Scientist: What is the target, and what does its sequence look like?

Colleague: It is a four helix bundle protein from Sphingobacteriaceae, and the sequence may be one domain of it. The binder is an antibody Fv, a heavy-chain and a light-chain variable domain, each numbered sequentially from its first residue.

Target sequence: MRDFKKLEVWKKSHELNLFVYSNLLPKFPLSEHQDLLSQTKKAAFAISSNIVKGCGKFREVDFALYLEAALGAVYELEFCCLLSSDLAYFNSDEQLKTTQLLDEVKAMLIGIIRKINNKRSAGDKRFSLTGL

Scientist: And the design we start from?

Colleague: This pair of chains is the first template, meaning the best design so far.

Starting design: VH: DVQLQESGPSLVKPSQTLSLTCSVTGDSITSRDLSWIRKFPGNRLEYMGYVNRHGVPRYNPSLKSRISITRDTSKNQYYLDLNSVTTEDTATYYCANDDGYYWGQGTLVTVSA VL: DIVLTQSPATLSVTPGNSVSLSCRASQSVSSFLHWYQQKSHESPRLLIKYASTLLSGIPSRFSGSGSGTDFTLSINSVETEDFGMYFCQQTFYFPYTFGGGTKLEIK

Modelled complex:
Amino acid sequence: MRDFKKLEVWKKSHELNLFVYSNLLPKFPLSEHQDLLSQTKKAAFAISSNIVKGCGKFREVDFALYLEAALGAVYELEFCCLLSSDLAYFNSDEQLKTTQLLDEVKAMLIGIIRKINNKRSAGDKRFSLTGL
Amino acid sequence: DVQLQESGPSLVKPSQTLSLTCSVTGDSITSRDLSWIRKFPGNRLEYMGYVNRHGVPRYNPSLKSRISITRDTSKNQYYLDLNSVTTEDTATYYCANDDGYYWGQGTLVTVSA
Amino acid sequence: DIVLTQSPATLSVTPGNSVSLSCRASQSVSSFLHWYQQKSHESPRLLIKYASTLLSGIPSRFSGSGSGTDFTLSINSVETEDFGMYFCQQTFYFPYTFGGGTKLEIK
């Protein structure tokens, strides 16, 4: 188990969430408040919340599954932001900064997941040699 | 070329409503957010709020229910209303685009009896 | 609200010399820190956006650096047209806030 407040990936995801809530959500028109705004908000929250849930797991394989769910939420937020920019709800500077924050979190998640998967591959080789 | 210009009264009595207009030329106001900022005597700047390019406003909590920012897209104008003013609302008032690229010239509003 | 503390309050410089202006945030604002210049009887003019991005039309002697809580505006070889007030602004947390300003004046 891990203290999520000490994880750099969680700290960056928290920064991303604060930016989304403070700077992006207010840019949506009222017509989107139950639609694209809601989807954007949910995707941003899910990034941090899945990292936190993973920190409550004893096994590294279970932690990695929650990090993969967080990565999926990163892609969903990226899609929401691209759509919002194409609909002219965000200007080019807002889109650029959002992409920079998203890419930082994405890279951190991928790095951690790869480290865990490499350890599992090495362990699996040893277990496969035991046979029946 | 984008230009913003504030207009309205230069003197307002305490307890009245301060009402200002920001007129925009060279661009449609539906393409940008608009902010209201004020500069107090002593060079302190305060961000009052904005209205986004879809007409949704957001206000500094320090102004609570006293502030209203609206627009009229047919006139290409934005409006600031500040209710129940006191002498502490004496400031130069600016309208500016959300990116900070274009500012009005500012208008000094004095609140005094 | 995020407090931005600018230092020094006044900076006296001989034209041709270089200066650095400081802006410190009460908590991290990431890179969402912008620099404005305001001369007497003029409106604020945006110089630098997102800590280090110089706006088109702003002389290359201006530069910005920093992230998080500590930010610097640098002016290499100050010219007479550079004298005036400089403000930092954060746009990471609403309400957006400005620093108290640094007055750049001739020595």

Scientist: Where on the target does it sit?

Colleague: On a helical face running from target Glu15 to Lys27, the neighbouring loop at Phe28 and Pro29, a second loop from Ala88 to Asn91, and the helix from Asp93 to Leu101. Greasy patches such as Leu18, Phe19 and Leu101 lie among charges: Glu15, Asp93 and Glu94 are acidic, Lys27 and Lys97 basic. Nothing here is measured; the structures and the verdicts on binding are all computed.

Scientist: First round: histidine in place of light-chain Phe92, in CDR-L3. Which way does predicted affinity move?

Colleague: Downward. In the template, Phe92 packs against target Glu15 and Phe19, and its backbone hydrogen-bonds to Asn23. The model can't place the histidine with confidence. A more polar ring probably suits this partly greasy spot less well. The template is unchanged.

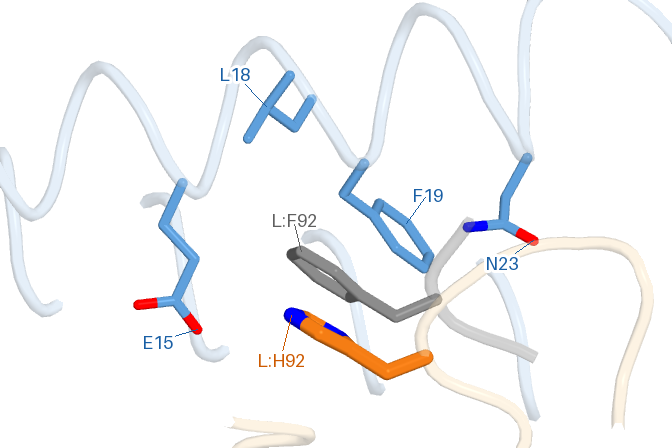
Histidine in place of light-chain Phe92, with the old side chain in gray, the new one in orange, and target Glu15, Leu18, Phe19 and Asn23 in blue. The close-ups each come from a single predicted structure, whose polar contacts are dashed; some don't hold up in repeat predictions, and the text doesn't count them.

Scientist: Next round: glutamate in place of heavy-chain Asp99, in CDR-H3. Does it outperform the template?

Colleague: No, the two are predicted to perform alike. Aspartate sits near target Asp93, a like charge, and so does glutamate. Keeping the same charge probably explains the tie, although light-chain Tyr96 also loses its hydrogen bond to target Asn23. The template keeps Asp99.

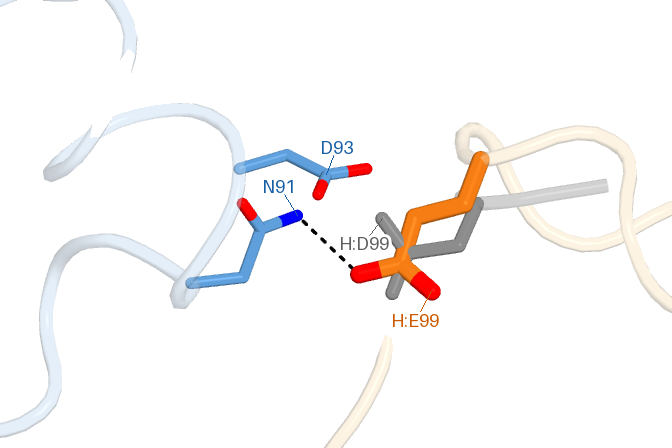
Glutamate in place of heavy-chain Asp99, near target Asn91 and Asp93.

Scientist: Now tryptophan in place of light-chain Ser30, in CDR-L1. What is the likely impact on binding?

Colleague: Negative, by the predictions. Ser30 is small, touches target Glu15 and hydrogen-bonds to it. Tryptophan has no reliable position in the model, so its contacts can't be read. Its bulk may simply be too much here. Ser30 stays.

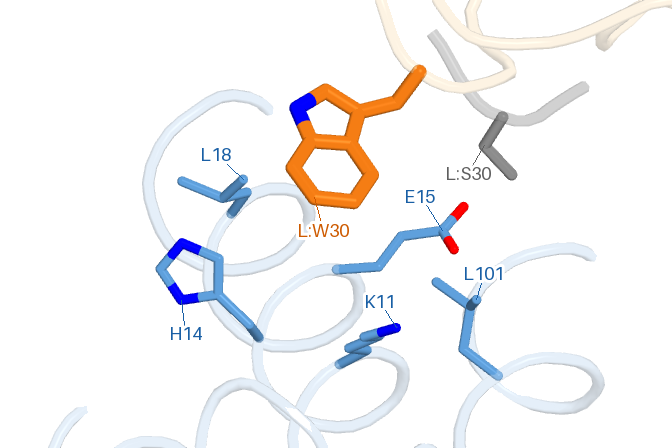
Tryptophan in place of light-chain Ser30, with target Lys11, His14, Glu15, Leu18 and Leu101.

Scientist: Then leucine in place of light-chain Phe94, in CDR-L3. Is it worth synthesizing for tighter binding?

Colleague: No, it is predicted to bind worse. That is hard to explain from contacts: Phe94 only grazes target Ser22, and the leucine's placement is uncertain. Losing the aromatic ring may matter, but that is a guess. Phe94 remains in the template.

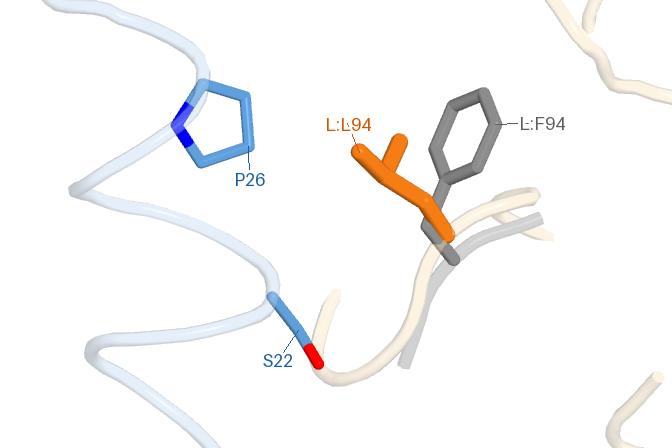
Leucine in place of light-chain Phe94, with target Ser22 and Pro26.

Scientist: Moving to the heavy chain: glutamate in place of Tyr50, in CDR-H2. Which direction does affinity take?

Colleague: Neither; it is expected to stay put. Tyr50 makes only light contact with target Pro26 and Lys27, whereas glutamate forms a salt bridge with Lys27. The new charge pairing perhaps just offsets the loss of the aromatic ring. With no gain, Tyr50 is kept.

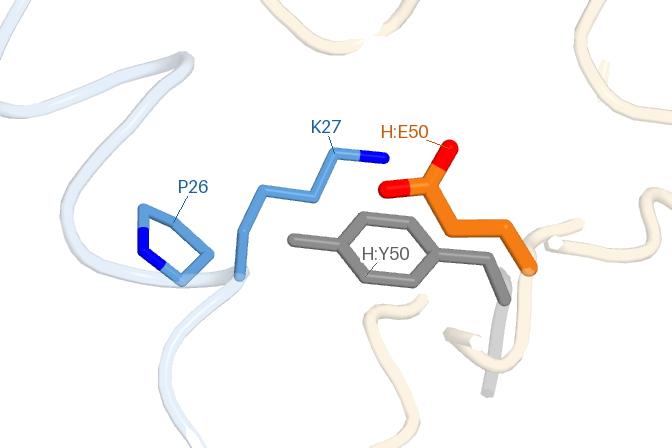
Glutamate in place of heavy-chain Tyr50, beside target Pro26 and Lys27.

Scientist: Same position, but glycine in place of heavy-chain Tyr50. Does that outperform the template?

Colleague: No, it is predicted to underperform. Glycine has no side chain to reach target Pro26 or Lys27, and the model is unsure of the local arrangement. Beside the glutamate result, this suggests the position needs some side chain, even though tyrosine's own contact is slight. The template still carries Tyr50.

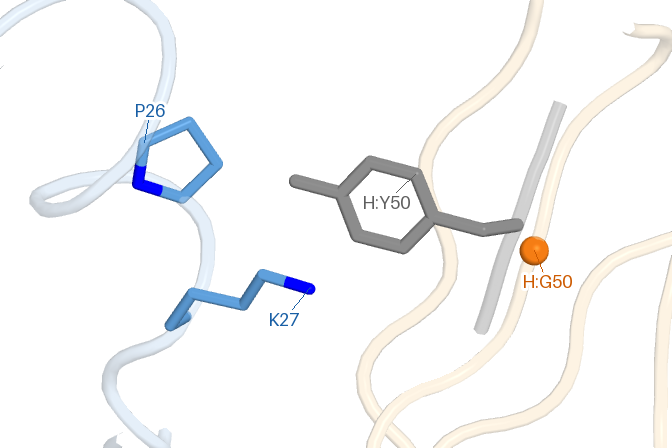
Glycine in place of heavy-chain Tyr50, beside target Pro26 and Lys27.

Scientist: Next is phenylalanine in place of light-chain Tyr93, in CDR-L3. How would you describe its effect?

Colleague: Positive, and large, in the predictions. Both side chains pack on target Leu18; the difference is one hydroxyl. Shedding that polar group against a greasy leucine plausibly helps. Light-chain Ser31 loses its hydrogen bond to target Lys97, which evidently doesn't cancel the gain. Phe93 enters the template.

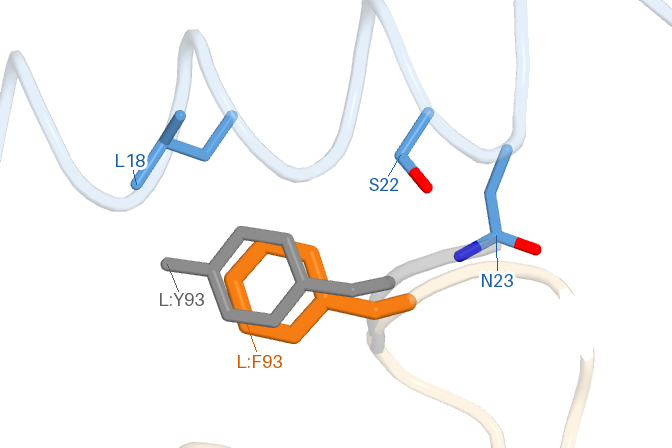
Phenylalanine in place of light-chain Tyr93, with target Leu18, Ser22 and Asn23.

Scientist: On that new template, take aspartate in place of light-chain Ser30. Worth making?

Colleague: Probably not; weaker binding is predicted. Serine hydrogen-bonds to target Glu15. Aspartate gains a salt bridge with target Lys12 and packs on Leu101, but it also brings a negative charge close to Glu15 and Glu104. That repulsion likely outweighs the gains. Ser30 is retained.

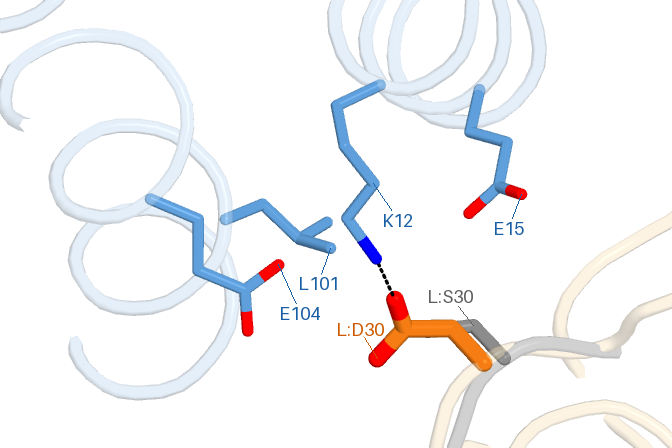
Aspartate in place of light-chain Ser30, with target Lys12, Glu15, Leu101 and Glu104.

Scientist: Now asparagine in place of light-chain Tyr50, in CDR-L2. Which way does affinity go?

Colleague: Upward, the predictions say. Locally that is surprising: tyrosine packs on target Asp93 and Lys97 and hydrogen-bonds to Asp93, while asparagine just brushes both. The gains appear on the heavy chain. Asp33 hydrogen-bonds to target Asn91, Tyr50 packs on Lys27, and His54 hydrogen-bonds to the backbone of Leu87. Perhaps the smaller residue lets the heavy chain settle closer, though the contacts don't prove it. Asn50 joins Phe93 in the template.

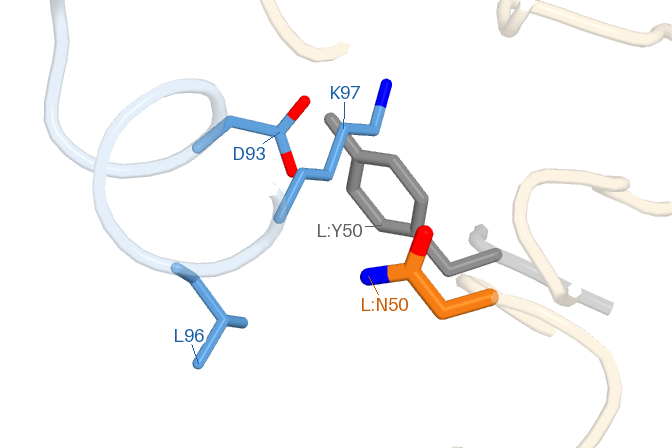
Asparagine in place of light-chain Tyr50, with target Asp93, Leu96 and Lys97.

Scientist: Serine in place of light-chain Tyr96, in CDR-L3: does it beat the template?

Colleague: No, it falls far short in the predictions. Tyr96 packs on target Asn23 and hydrogen-bonds to it; serine holds no steady contact with the target. Serine keeps a hydroxyl, so the likely problem is that it is too small to reach. Tyr96 stays.

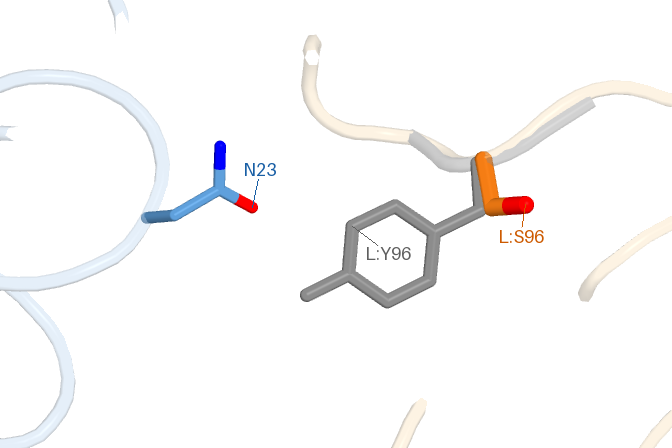
Serine in place of light-chain Tyr96, with target Asn23.

Scientist: Tyrosine in place of heavy-chain Asn52, in CDR-H2. What impact would you expect?

Colleague: A negative one, as modelled. Asn52 hydrogen-bonds to the backbone of target Lys27. Tyrosine instead packs on Lys27 and hydrogen-bonds to Glu94, but heavy-chain Asp33 loses its salt bridge with Lys27, and Val56 loses its packing on Pro29. The larger side chain probably disturbs its neighbours. Asn52 is kept.

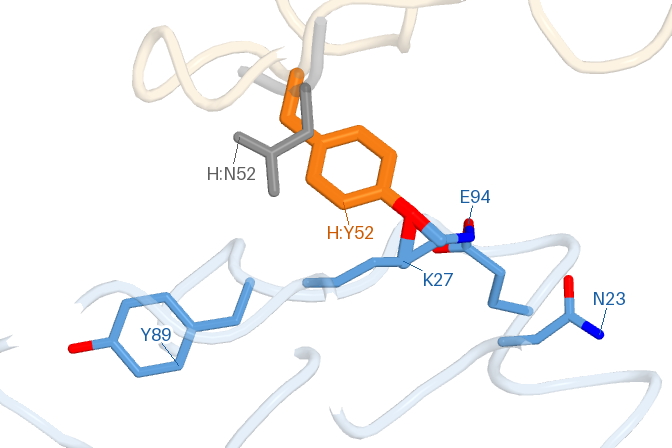
Tyrosine in place of heavy-chain Asn52, with target Asn23, Lys27, Tyr89 and Glu94.

Scientist: Isoleucine in place of light-chain Phe32, in CDR-L1. Should it be synthesized?

Colleague: No, it is predicted to bind much worse. Phe32 packs on target Phe19, Lys97 and Leu101; isoleucine keeps the first two and loses Leu101. On the heavy chain, Asp33, His54 and Val56 lose contacts with Asn91, the backbone of Leu87, and Pro29. Isoleucine is greasy too, so the missing aromatic ring is the likelier fault. Phe32 stays put.

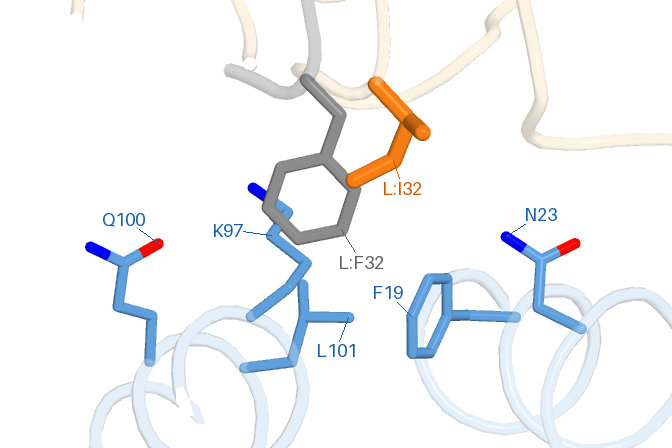
Isoleucine in place of light-chain Phe32, with target Phe19, Asn23, Lys97, Gln100 and Leu101.

Scientist: Back to light-chain Phe92, this time with leucine in its place. Where does affinity head?

Colleague: Sharply downward, by prediction. Phe92 packs on target Glu15 and Phe19, with its backbone bonded to Asn23. Leucine packs on Leu18, its backbone bonds to Ser22 instead, and the whole binder shifts on the target. Some heavy-chain contacts are gained and others lost. As histidine also does worse here, phenylalanine's large, nonpolar ring seems to be what fits. The template holds on to it.

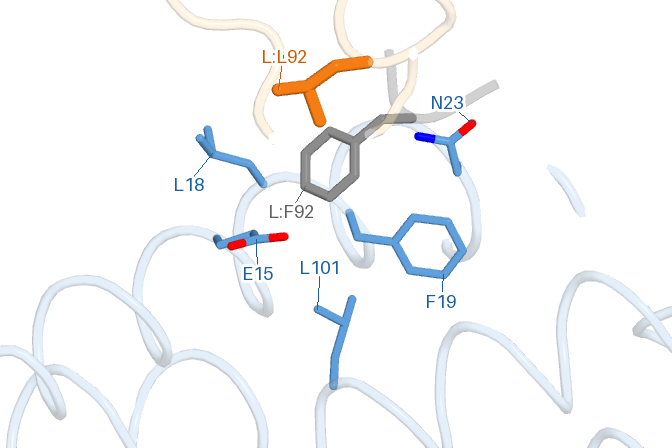
Leucine in place of light-chain Phe92, with target Glu15, Leu18, Phe19, Asn23 and Leu101.

Scientist: And lysine in place of light-chain Phe32? Does it outperform the template?

Colleague: No, it is predicted to underperform. Like isoleucine, lysine still packs on target Phe19 and Lys97 but loses Leu101. Light-chain Ser30 and Ser31 gain hydrogen bonds to Lys97, while heavy-chain Asp33 loses Asn91 and light-chain Thr91 loses Lys97. Again the absent aromatic ring is a reasonable suspect. Phe32 remains.

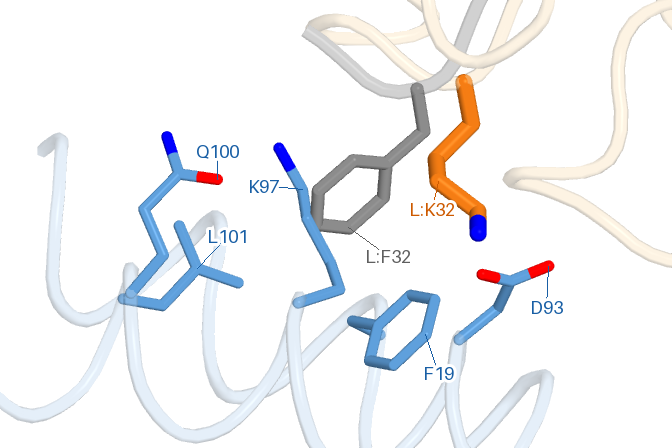
Lysine in place of light-chain Phe32, with target Phe19, Asp93, Lys97, Gln100 and Leu101.

Scientist: Valine in place of heavy-chain His54, in CDR-H2. What does it do to binding?

Colleague: Something positive, most likely. His54 hydrogen-bonds to the backbone of target Leu87 and Ala88 and packs on Ala88 and Tyr89. Valine gives up the hydrogen bonds but keeps the packing, and heavy-chain Arg53 no longer packs on Asn91. A nonpolar side chain may simply suit Ala88 and Tyr89 better. Val54 is carried forward.

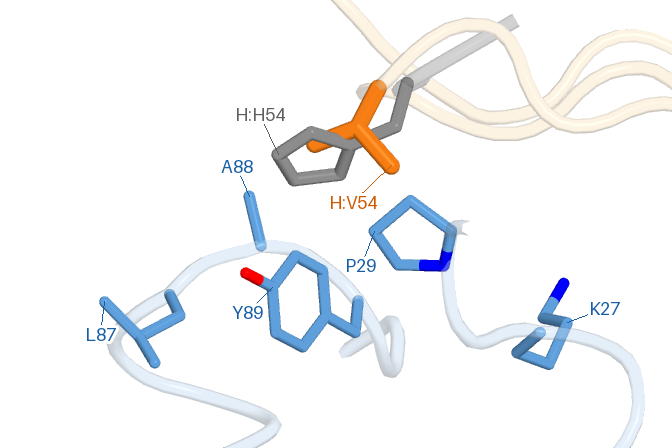
Valine in place of heavy-chain His54, with target Lys27, Pro29, Leu87, Ala88 and Tyr89.

Scientist: So which design ends up best?

Colleague: That last one, with light-chain Phe93 and Asn50 and heavy-chain Val54. It is predicted to bind far better than the starting design.

Final design: VH: DVQLQESGPSLVKPSQTLSLTCSVTGDSITSRDLSWIRKFPGNRLEYMGYVNRVGVPRYNPSLKSRISITRDTSKNQYYLDLNSVTTEDTATYYCANDDGYYWGQGTLVTVSA VL: DIVLTQSPATLSVTPGNSVSLSCRASQSVSSFLHWYQQKSHESPRLLIKNASTLLSGIPSRFSGSGSGTDFTLSINSVETEDFGMYFCQQTFFFPYTFGGGTKLEIK

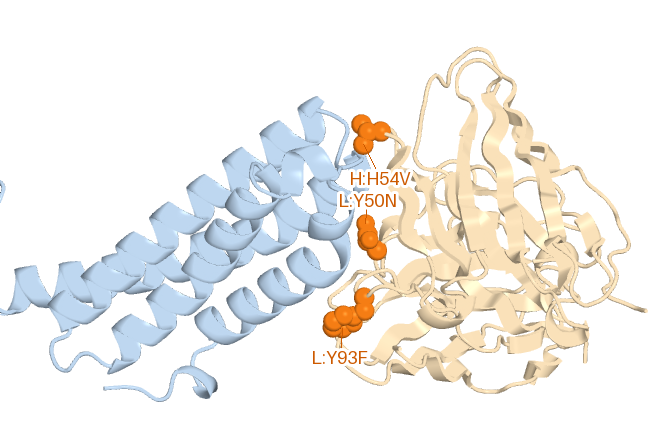
The whole final complex, with the target in pale blue, the binder in pale orange, and the side chains that differ from the start as orange spheres.

Scientist: What does this target want from a binder, then?

Colleague: The predictions favor aromatic light-chain residues over the helical face. Phe32 and Phe92 each do worse in both replacements tried. Tyr96 needs the reach to meet target Asn23, and Phe93 suits Leu18 better than tyrosine does. Phe94 also looks worth keeping, for reasons that stay unclear.

Scientist: And the rest?

Colleague: At light-chain position 30, small and uncharged is favored: tryptophan and aspartate both lose, the latter near target Glu15 and Glu104. At light-chain position 50, asparagine beats tyrosine, though the reason is indirect. On the heavy chain, Asn52 is favored over a bulky tyrosine, and valine at 54 suits Ala88 and Tyr89. Position 50 accepts tyrosine or glutamate near Lys27, but not glycine.

Scientist: What about the charged contacts?

Colleague: Heavy-chain Asp33 pairs with target Lys27, and light-chain Lys49 with Asp93. Neither is ever varied, so their importance is inferred from contacts alone. The predictions advise against trading a well-packed ring for a smaller or more polar side chain, adding bulk where a small residue fits, or counting a new hydrogen bond or salt bridge as a gain before checking what its neighbours lose.